Mutating an antibody Fv against a Pseudomonas Sel1 repeat family protein

The target was a Sel1 repeat family protein from Pseudomonas: MRVAEWLLDSPRLSDSHNAKHLAGRLLKQPAREGVVAAQSRLGQLMCRECGNARDRRIGQDLLRSAARAGDRRAQQELGLIDD

The starting Fv, numbered sequentially along each chain, was: VH: QVQLVQSGAEVKKPGSSVKVSCKASGGFYDDDLISWVRQAPGQGLEWMGWILPHYNIINYAQKFQGRVIITADESSNTAYMELNSLKSEDTAVYYCAKIEFYYDYYRGGGPVPFFGIWGQGTMVTVSS VL: DIVLTQTPLSLPVSLGDQASISCRSSQSVLNSYGNNFLHWYLQKPGQSPKLLIYKASSRASGVPDRFSGSGSGTDFTLKISRVEAEDLGVYFCSQTYNPFALTFGAGTKLELK

Predicted structure:
Amino acid sequence: MRVAEWLLDSPRLSDSHNAKHLAGRLLKQPAREGVVAAQSRLGQLMCRECGNARDRRIGQDLLRSAARAGDRRAQQELGLIDD
Amino acid sequence: QVQLVQSGAEVKKPGSSVKVSCKASGGFYDDDLISWVRQAPGQGLEWMGWILPHYNIINYAQKFQGRVIITADESSNTAYMELNSLKSEDTAVYYCAKIEFYYDYYRGGGPVPFFGIWGQGTMVTVSS
Amino acid sequence: DIVLTQTPLSLPVSLGDQASISCRSSQSVLNSYGNNFLHWYLQKPGQSPKLLIYKASSRASGVPDRFSGSGSGTDFTLKISRVEAEDLGVYFCSQTYNPFALTFGAGTKLELK
């Protein structure tokens, strides 16, 4: 989780394919275990970087799960901040 | 408390290779990040790369790409750094260090990493 | 790569003096959350580096309060309010802003006059 956040939160590297790929690998297990921040970050990454409709749907489901748990990042990504 | 214990000093000839070990007392946790840093005599510190042993994810400093191989064996709690095609300018003390993270849950802002725990260093001398 | 420039490279002092060491970064190491990825280490003769200050101004555990760090973005300062013999050695600044290119300053040798 912490290494993934280090990779994604650097403004210089936020557009790096390598940084995004490594972060995605690190976020999968915490997201499966229900860590809300991991679901939010992985869901956002999958929705923005998806190459197919299945990955986009999985990313949206992760974002919805995180948003229901109160995660503001996920709520903003889904456009739910004013609800 | 974690300690990092490195292998002993080595004397090498130019063109050969060296492999330095770094054993973590208490083992590697899932997010443990081990870095390698060297220091030539009378010189500053130079980062070589890091490894996440649990995930086998490795990144090298650009300068060492192609000459350094960083590995880890989770079953023996040991990380390794191998430097190939040695030259006299590779004479240095080689350190392993564990990256530690500060995270302020109340203020947020994500984790801030730093070199926390350092091994004792391994002198590698390259001479003909 | 982010270049860290330390001044001075050598700092002769008498015990009890105040000491001040500068570290200037070629790029900002301040993230969008307000955290500086700039850290200070002391390396005593024959020893490994030891963390003194992380996040520009936070003292590591066990570090005396005579050590203080300040600055943000590109300009950072380490101060020792009253130098003791155990403070002698080489001080390094370090940045971890770039996960793929961690860098160090060249060091400042704190030594007796």

All structures and binding outcomes described here came from a structure prediction model, and none was measured.

Round 1. Heavy-chain I57N was combined with light-chain F100V, and predicted binding was weaker than for the starting design. Heavy-chain Ile57, in CDR-H2, had rested against target Arg25 and Leu26. Light-chain Phe100, in CDR-L3, had covered a nonpolar patch formed by target Leu7, Leu13, Ala19 and Leu22. The model could not place the mutant reliably, so its contacts were unknown. Making one hydrophobic side chain polar and shrinking another probably left these surfaces poorly covered, though the effects could not be separated. The starting design remained the parent.

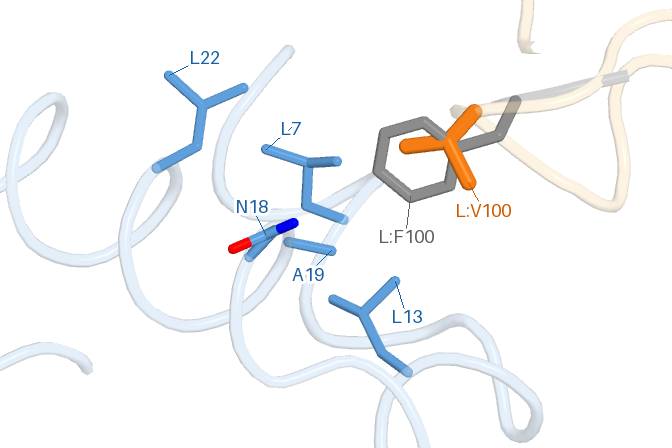
Light-chain F100V beside target Leu7, Leu13, Ala19 and Leu22, with the old side chain in gray, the new one in orange and target residues in blue. These views use one predicted model apiece and draw its polar contacts as dashes; some don't hold up in repeat predictions, and the text doesn't count them.

Round 2. The light-chain mutation Y97R, in CDR-L3, increased predicted affinity. Tyr97 had simply lain against target Pro11. Arg97 kept that contact and also reached target Asp9, forming a salt bridge with its side chain and a hydrogen bond to its backbone. Nearby, light-chain Asn31 gained a hydrogen bond to the same aspartate, light-chain Pro99 met target Ser10, and heavy-chain Trp50 met target Leu7. In exchange, light-chain Gln27 lost its hydrogen bond to target Arg12, and light-chain Pro99 and Phe100 lost touch with target Leu13. Giving the acidic residue a long, positively charged partner apparently outweighed those losses. This mutant became the parent.

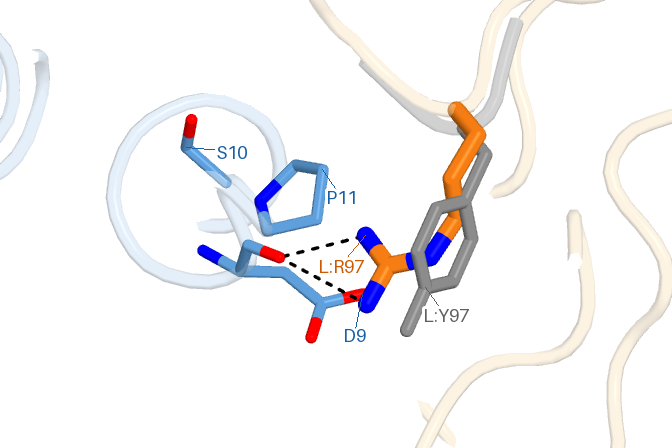
Light-chain Y97R with target Asp9, Ser10 and Pro11.

Round 3. With light-chain F100L/L102F, both in CDR-L3, the Fv was far less likely to bind, by the model. In the parent, Phe100 touched target Leu7, Asp15, Ala19 and Leu22, while Leu102 sat against target Trp6. No dependable bound arrangement emerged for the mutant. Because the swap preserved the loop's composition, the result suggested that shape mattered here beyond hydrophobicity alone. Leucine may have underfilled one site, phenylalanine may have crowded the other, or both. Neither mutation was kept.

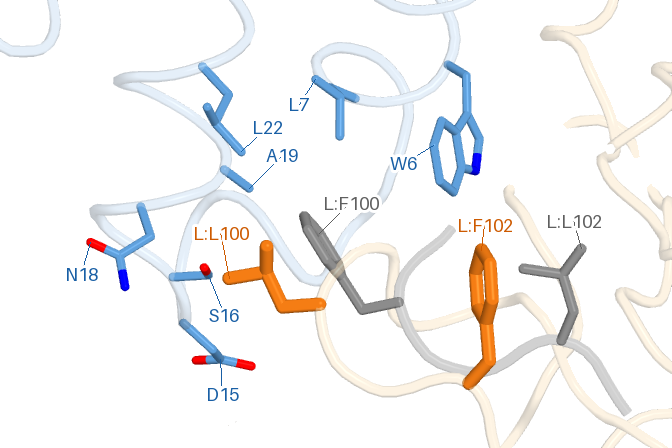
Light-chain F100L/L102F with target residues including Trp6, Leu7, Asp15, Ala19 and Leu22.

Round 4. Heavy-chain P113T, in CDR-H3, left predicted affinity about the same. Pro113 had packed against target Trp6, and threonine preserved that packing while adding a hydrogen bond to it. Elsewhere, the backbone of heavy-chain Asp31 gained a hydrogen bond to target Arg2, but heavy-chain Phe101 lost contact with target Trp6. The gains and the loss may have cancelled, and another compact side chain seemed acceptable in place of proline. The parent was retained.

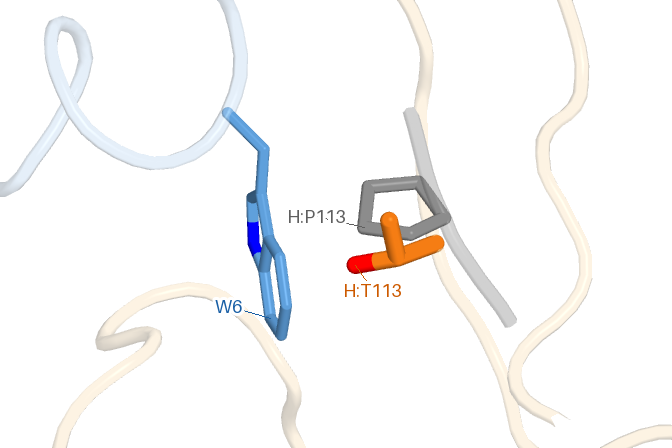
Heavy-chain P113T next to target Trp6.

Round 5. Heavy-chain F101W and light-chain N98H were introduced together, and predicted binding was stronger. In CDR-H3, Trp101 touched target Arg2, Val3 and Trp6, just as phenylalanine had, but its larger ring could plausibly cover more of them. In CDR-L3, Asn98 had contacted target Pro11, and histidine extended that contact to target Arg12. Both mutations offered a broader flat surface to the target, and either could have been responsible. The pair was carried forward in the new parent.

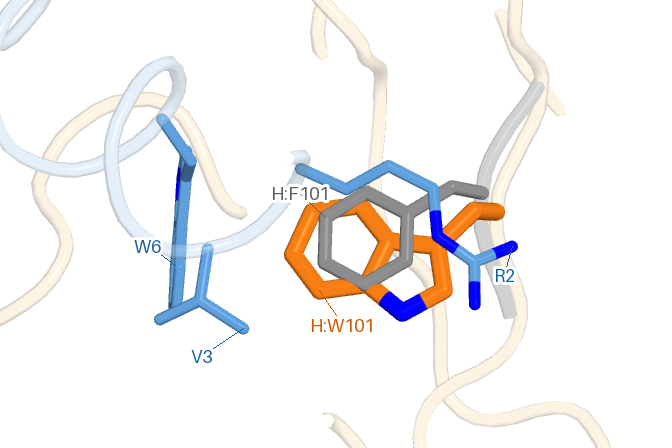
Heavy-chain F101W with target Arg2, Val3 and Trp6.

Round 6. Predicted affinity decreased sharply with heavy-chain L33F/P113L. Leu33, in CDR-H1, had been in contact with target Val3 and Trp6, and Pro113 had met the same tryptophan from CDR-H3. The mutant gave no trustworthy pose to inspect. Both replacements were bulkier than the originals, so crowding around target Trp6 was a reasonable explanation, although this round could not assign it to either one. The parent stayed as it was.

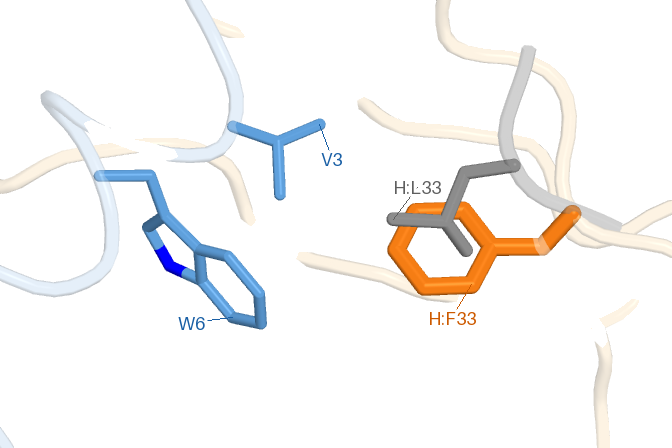
Heavy-chain L33F beside target Val3 and Trp6.

Round 7. Heavy-chain L33M/Y103W was expected, once modelled, to enhance affinity. Met33 retained leucine's contacts with target Val3 and Trp6 through a flexible, unbranched side chain. In CDR-H3, Tyr103 had only grazed target Glu5, whereas Trp103 lay against target Met1, Arg2 and Glu5. Heavy-chain Pro111 also picked up a contact with target Trp6. Wider coverage of the target's N-terminus by the indole ring was the most visible change, but neither mutation was tried alone, so methionine may also have contributed. The double mutant became the parent.

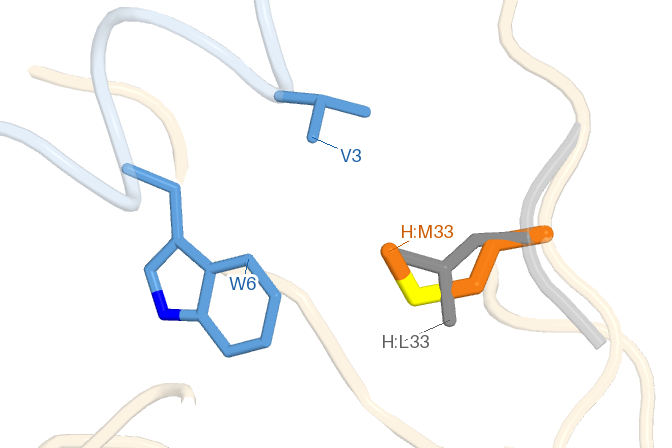
Heavy-chain L33M beside target Val3 and Trp6.

Round 8. Light-chain F100Y weakened predicted binding. Phe100 had been nestled among target Leu7, Asp15, Asn18, Ala19 and Leu22. Tyrosine still touched Leu7 and Asp15 and formed a hydrogen bond to Asn18, but it no longer met Ala19 or Leu22. Accommodating the hydroxyl probably drew the ring away from the nonpolar part of the site, at a cost the hydrogen bond did not repay. The parent kept its phenylalanine.

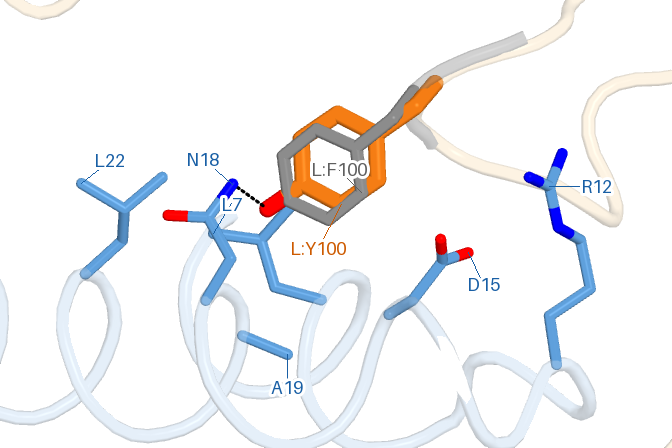
Light-chain F100Y among target Leu7, Asp15, Asn18, Ala19 and Leu22.

Round 9. Heavy-chain P113L, now on its own, made the Fv much less likely to bind, by the model. The parent's Pro113 rested on target Trp6, and with leucine there the model found no convincing complex. Since threonine had been tolerated in round 4, leucine's bulk was a likelier cause than loss of the proline ring. This mutation could also have accounted for round 6, which left the effect of heavy-chain L33F unresolved. It was discarded.

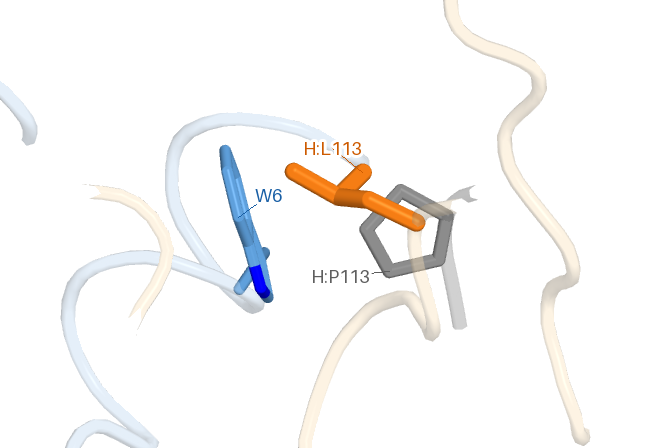
Heavy-chain P113L laid onto the parent's pose, next to target Trp6.

Round 10. For light-chain R97M/H98L, predicted affinity decreased. Met97 stayed against target Pro11 but could not reproduce arginine's salt bridge to target Asp9 or its hydrogen bond to that residue's backbone. Leu98 touched target Pro11 and Arg12, as histidine had. The hydrogen bond from light-chain Asn31 to target Asp9 and the contact between heavy-chain Trp50 and target Leu7, both of which had arrived with Arg97, disappeared too. The loss of polar partners for Asp9 was the likeliest explanation, though a cost from leucine could not be excluded. The parent was unchanged.

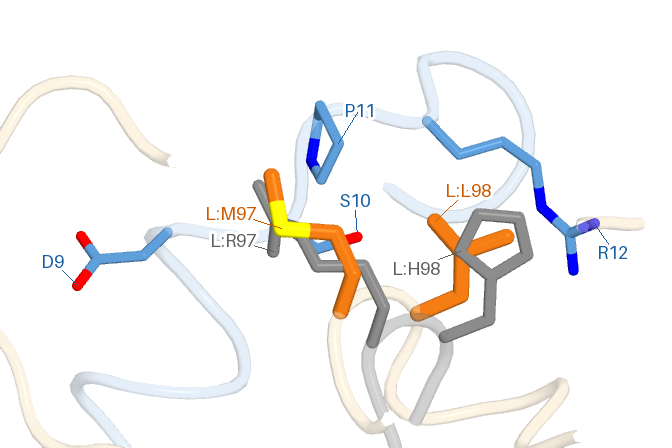
Light-chain R97M/H98L with target Asp9, Ser10, Pro11 and Arg12.

Round 11. Light-chain N31D, in CDR-L1, was expected by the model to reduce affinity. Asn31 had formed a hydrogen bond with target Asp9. Aspartate has nearly the same shape, but it lacks the amide donor, and it placed a negative charge close to the target's carboxylate. The lost bond and the repulsion between like charges probably explained the result. Asparagine was retained.

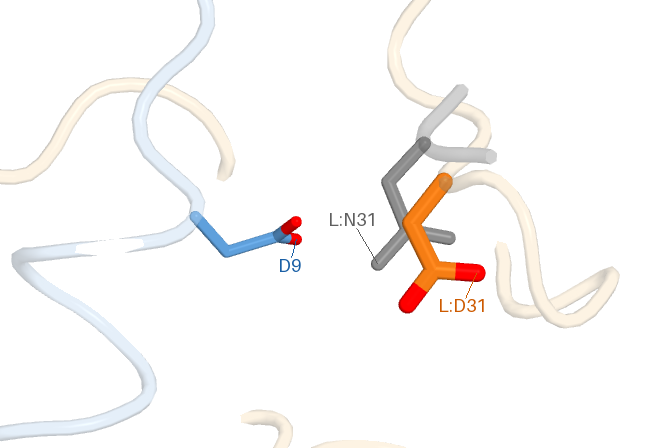
Light-chain N31D next to target Asp9.

Round 12. Predicted binding was far weaker with light-chain P99L. Pro99, in CDR-L3, had fitted against target Trp6, Leu7 and Ser10, and the mutant's placement was too uncertain for its contacts to be read. Proline is compact and restricts the backbone, so leucine may have crowded the target or loosened the turn that presented neighbouring light-chain Phe100. The mutation was not carried forward.

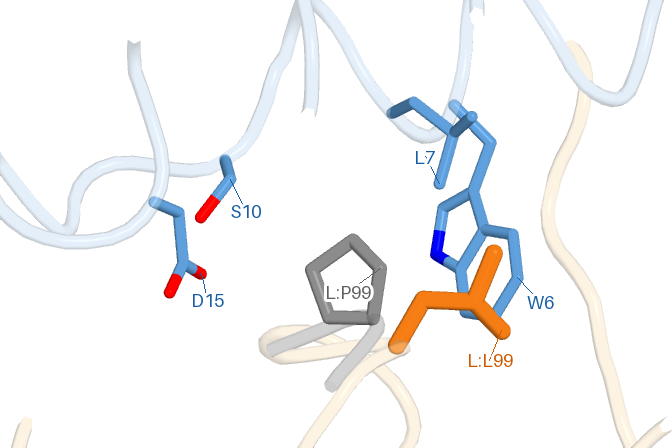
Light-chain P99L laid onto the parent's pose, with target Trp6, Leu7, Ser10 and Asp15.

Round 13. Light-chain R97K/A101E lowered predicted affinity. Lys97 kept the hydrogen bond to the backbone of target Asp9 but lost arginine's salt bridge and its contact with target Pro11. Ala101, also in CDR-L3, had scarcely reached target Arg12, and glutamate formed a salt bridge with it. However, light-chain Asp1 lost its own bridge to that arginine, so one partner had in effect replaced another. Light-chain His98 also parted from target Pro11, and heavy-chain Trp50 from target Leu7. A new hydrogen bond from heavy-chain Asp31 to the backbone of target Arg2 and new packing of light-chain Asn31 against target Asp9 did not appear to compensate. Positive charge alone may have been insufficient at position 97, although the paired mutation left that uncertain. The parent was kept.

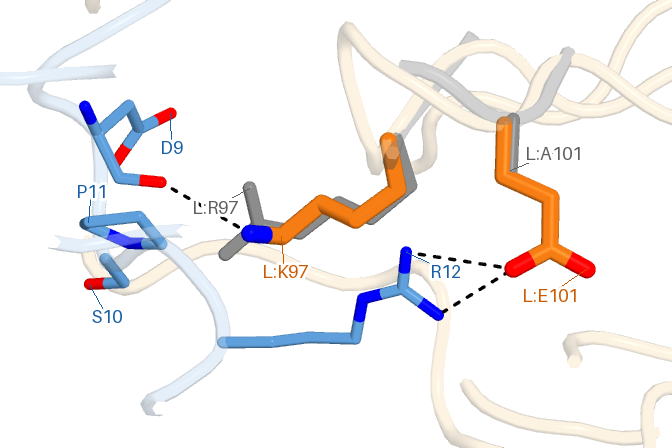
Light-chain R97K/A101E with target Asp9, Ser10, Pro11 and Arg12.

Round 14. When heavy-chain D31G was paired with light-chain F100Y, predicted affinity decreased greatly. Asp31, in CDR-H1, had touched target Arg2 and Val3 and formed a salt bridge with the arginine. Glycine offered only a backbone hydrogen bond to Arg2. Of the patch that light-chain Phe100 had covered, tyrosine held only target Leu7, and heavy-chain Pro111 lost contact with target Trp6. The drop exceeded that for F100Y alone on the same parent in round 8, which suggested that the aspartate side chain mattered, at least alongside the tyrosine. Both mutations were dropped.

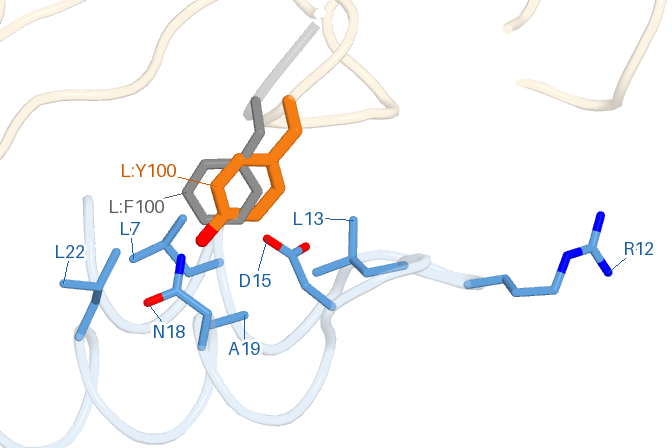
Light-chain F100Y with target residues including Leu7, Asp15, Asn18, Ala19 and Leu22.

Round 15. With light-chain T96V, in CDR-L3, predicted binding was essentially unchanged. Thr96 had used its backbone to form a hydrogen bond with target Trp6, and the similarly sized valine did the same, so the hydroxyl appeared dispensable. Heavy-chain Asp31 gained a hydrogen bond to the backbone of target Val3, with no evident benefit. The parent was retained.

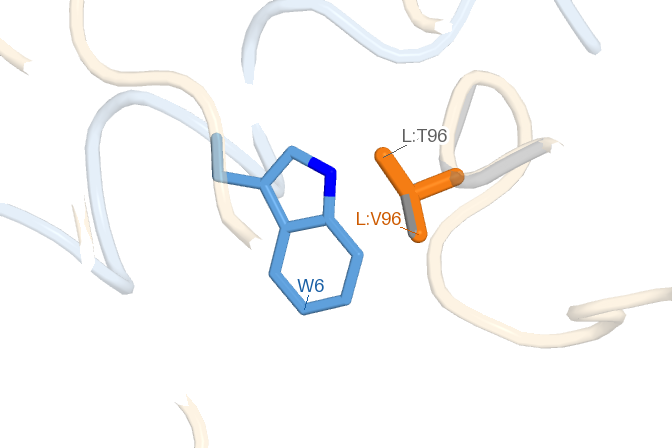
Light-chain T96V next to target Trp6.

The best design overall was the parent established in round 7, carrying heavy-chain L33M/F101W/Y103W and light-chain Y97R/N98H. Its predicted binding was far stronger than that of the starting Fv, although the model was only moderately confident in the interface.

Its sequence was: VH: QVQLVQSGAEVKKPGSSVKVSCKASGGFYDDDMISWVRQAPGQGLEWMGWILPHYNIINYAQKFQGRVIITADESSNTAYMELNSLKSEDTAVYYCAKIEWYWDYYRGGGPVPFFGIWGQGTMVTVSS VL: DIVLTQTPLSLPVSLGDQASISCRSSQSVLNSYGNNFLHWYLQKPGQSPKLLIYKASSRASGVPDRFSGSGSGTDFTLKISRVEAEDLGVYFCSQTRHPFALTFGAGTKLELK

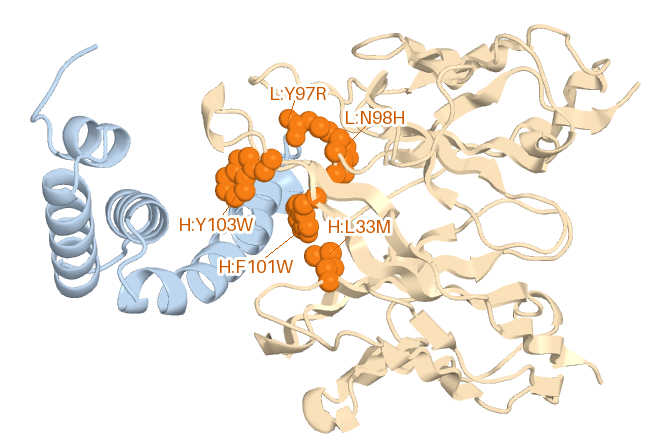
The whole final complex, with the target in pale blue, the Fv in pale orange and the side chains that differ from the start as orange spheres.

For this target, the predictions favored close nonpolar packing around the N-terminal helix, especially target Val3, Trp6 and Leu7. Heavy-chain Met33, Trp50, Trp101, Pro111 and Pro113 and light-chain Pro99 and Leu102 surrounded target Trp6. Large aromatic side chains suited heavy-chain positions 101 and 103, near target Arg2, though each arrived with a second mutation. Heavy-chain position 113 called for something compact, either proline or threonine, and light-chain position 99 favored proline over leucine. Phenylalanine was the best residue tried at light-chain position 100, spanning target Leu7, Ala19 and Leu22, while heavy-chain Leu52, Tyr55 and Ile57 covered target Leu26.

Around that core, the predictions favored complementary polar partners: light-chain Arg97 and the neutral donor Asn31 for target Asp9, and an acidic heavy-chain Asp31 for target Arg2. Light-chain position 96 bonded through its backbone and accepted threonine or valine. The changes to avoid, by the model, were leucine in place of heavy-chain Pro113 or light-chain Pro99, a hydroxyl on light-chain Phe100, and a negative charge beside target Asp9. New hydrogen bonds or salt bridges brought no predicted gain when they came with lost packing on target Trp6, Leu7 or Leu22.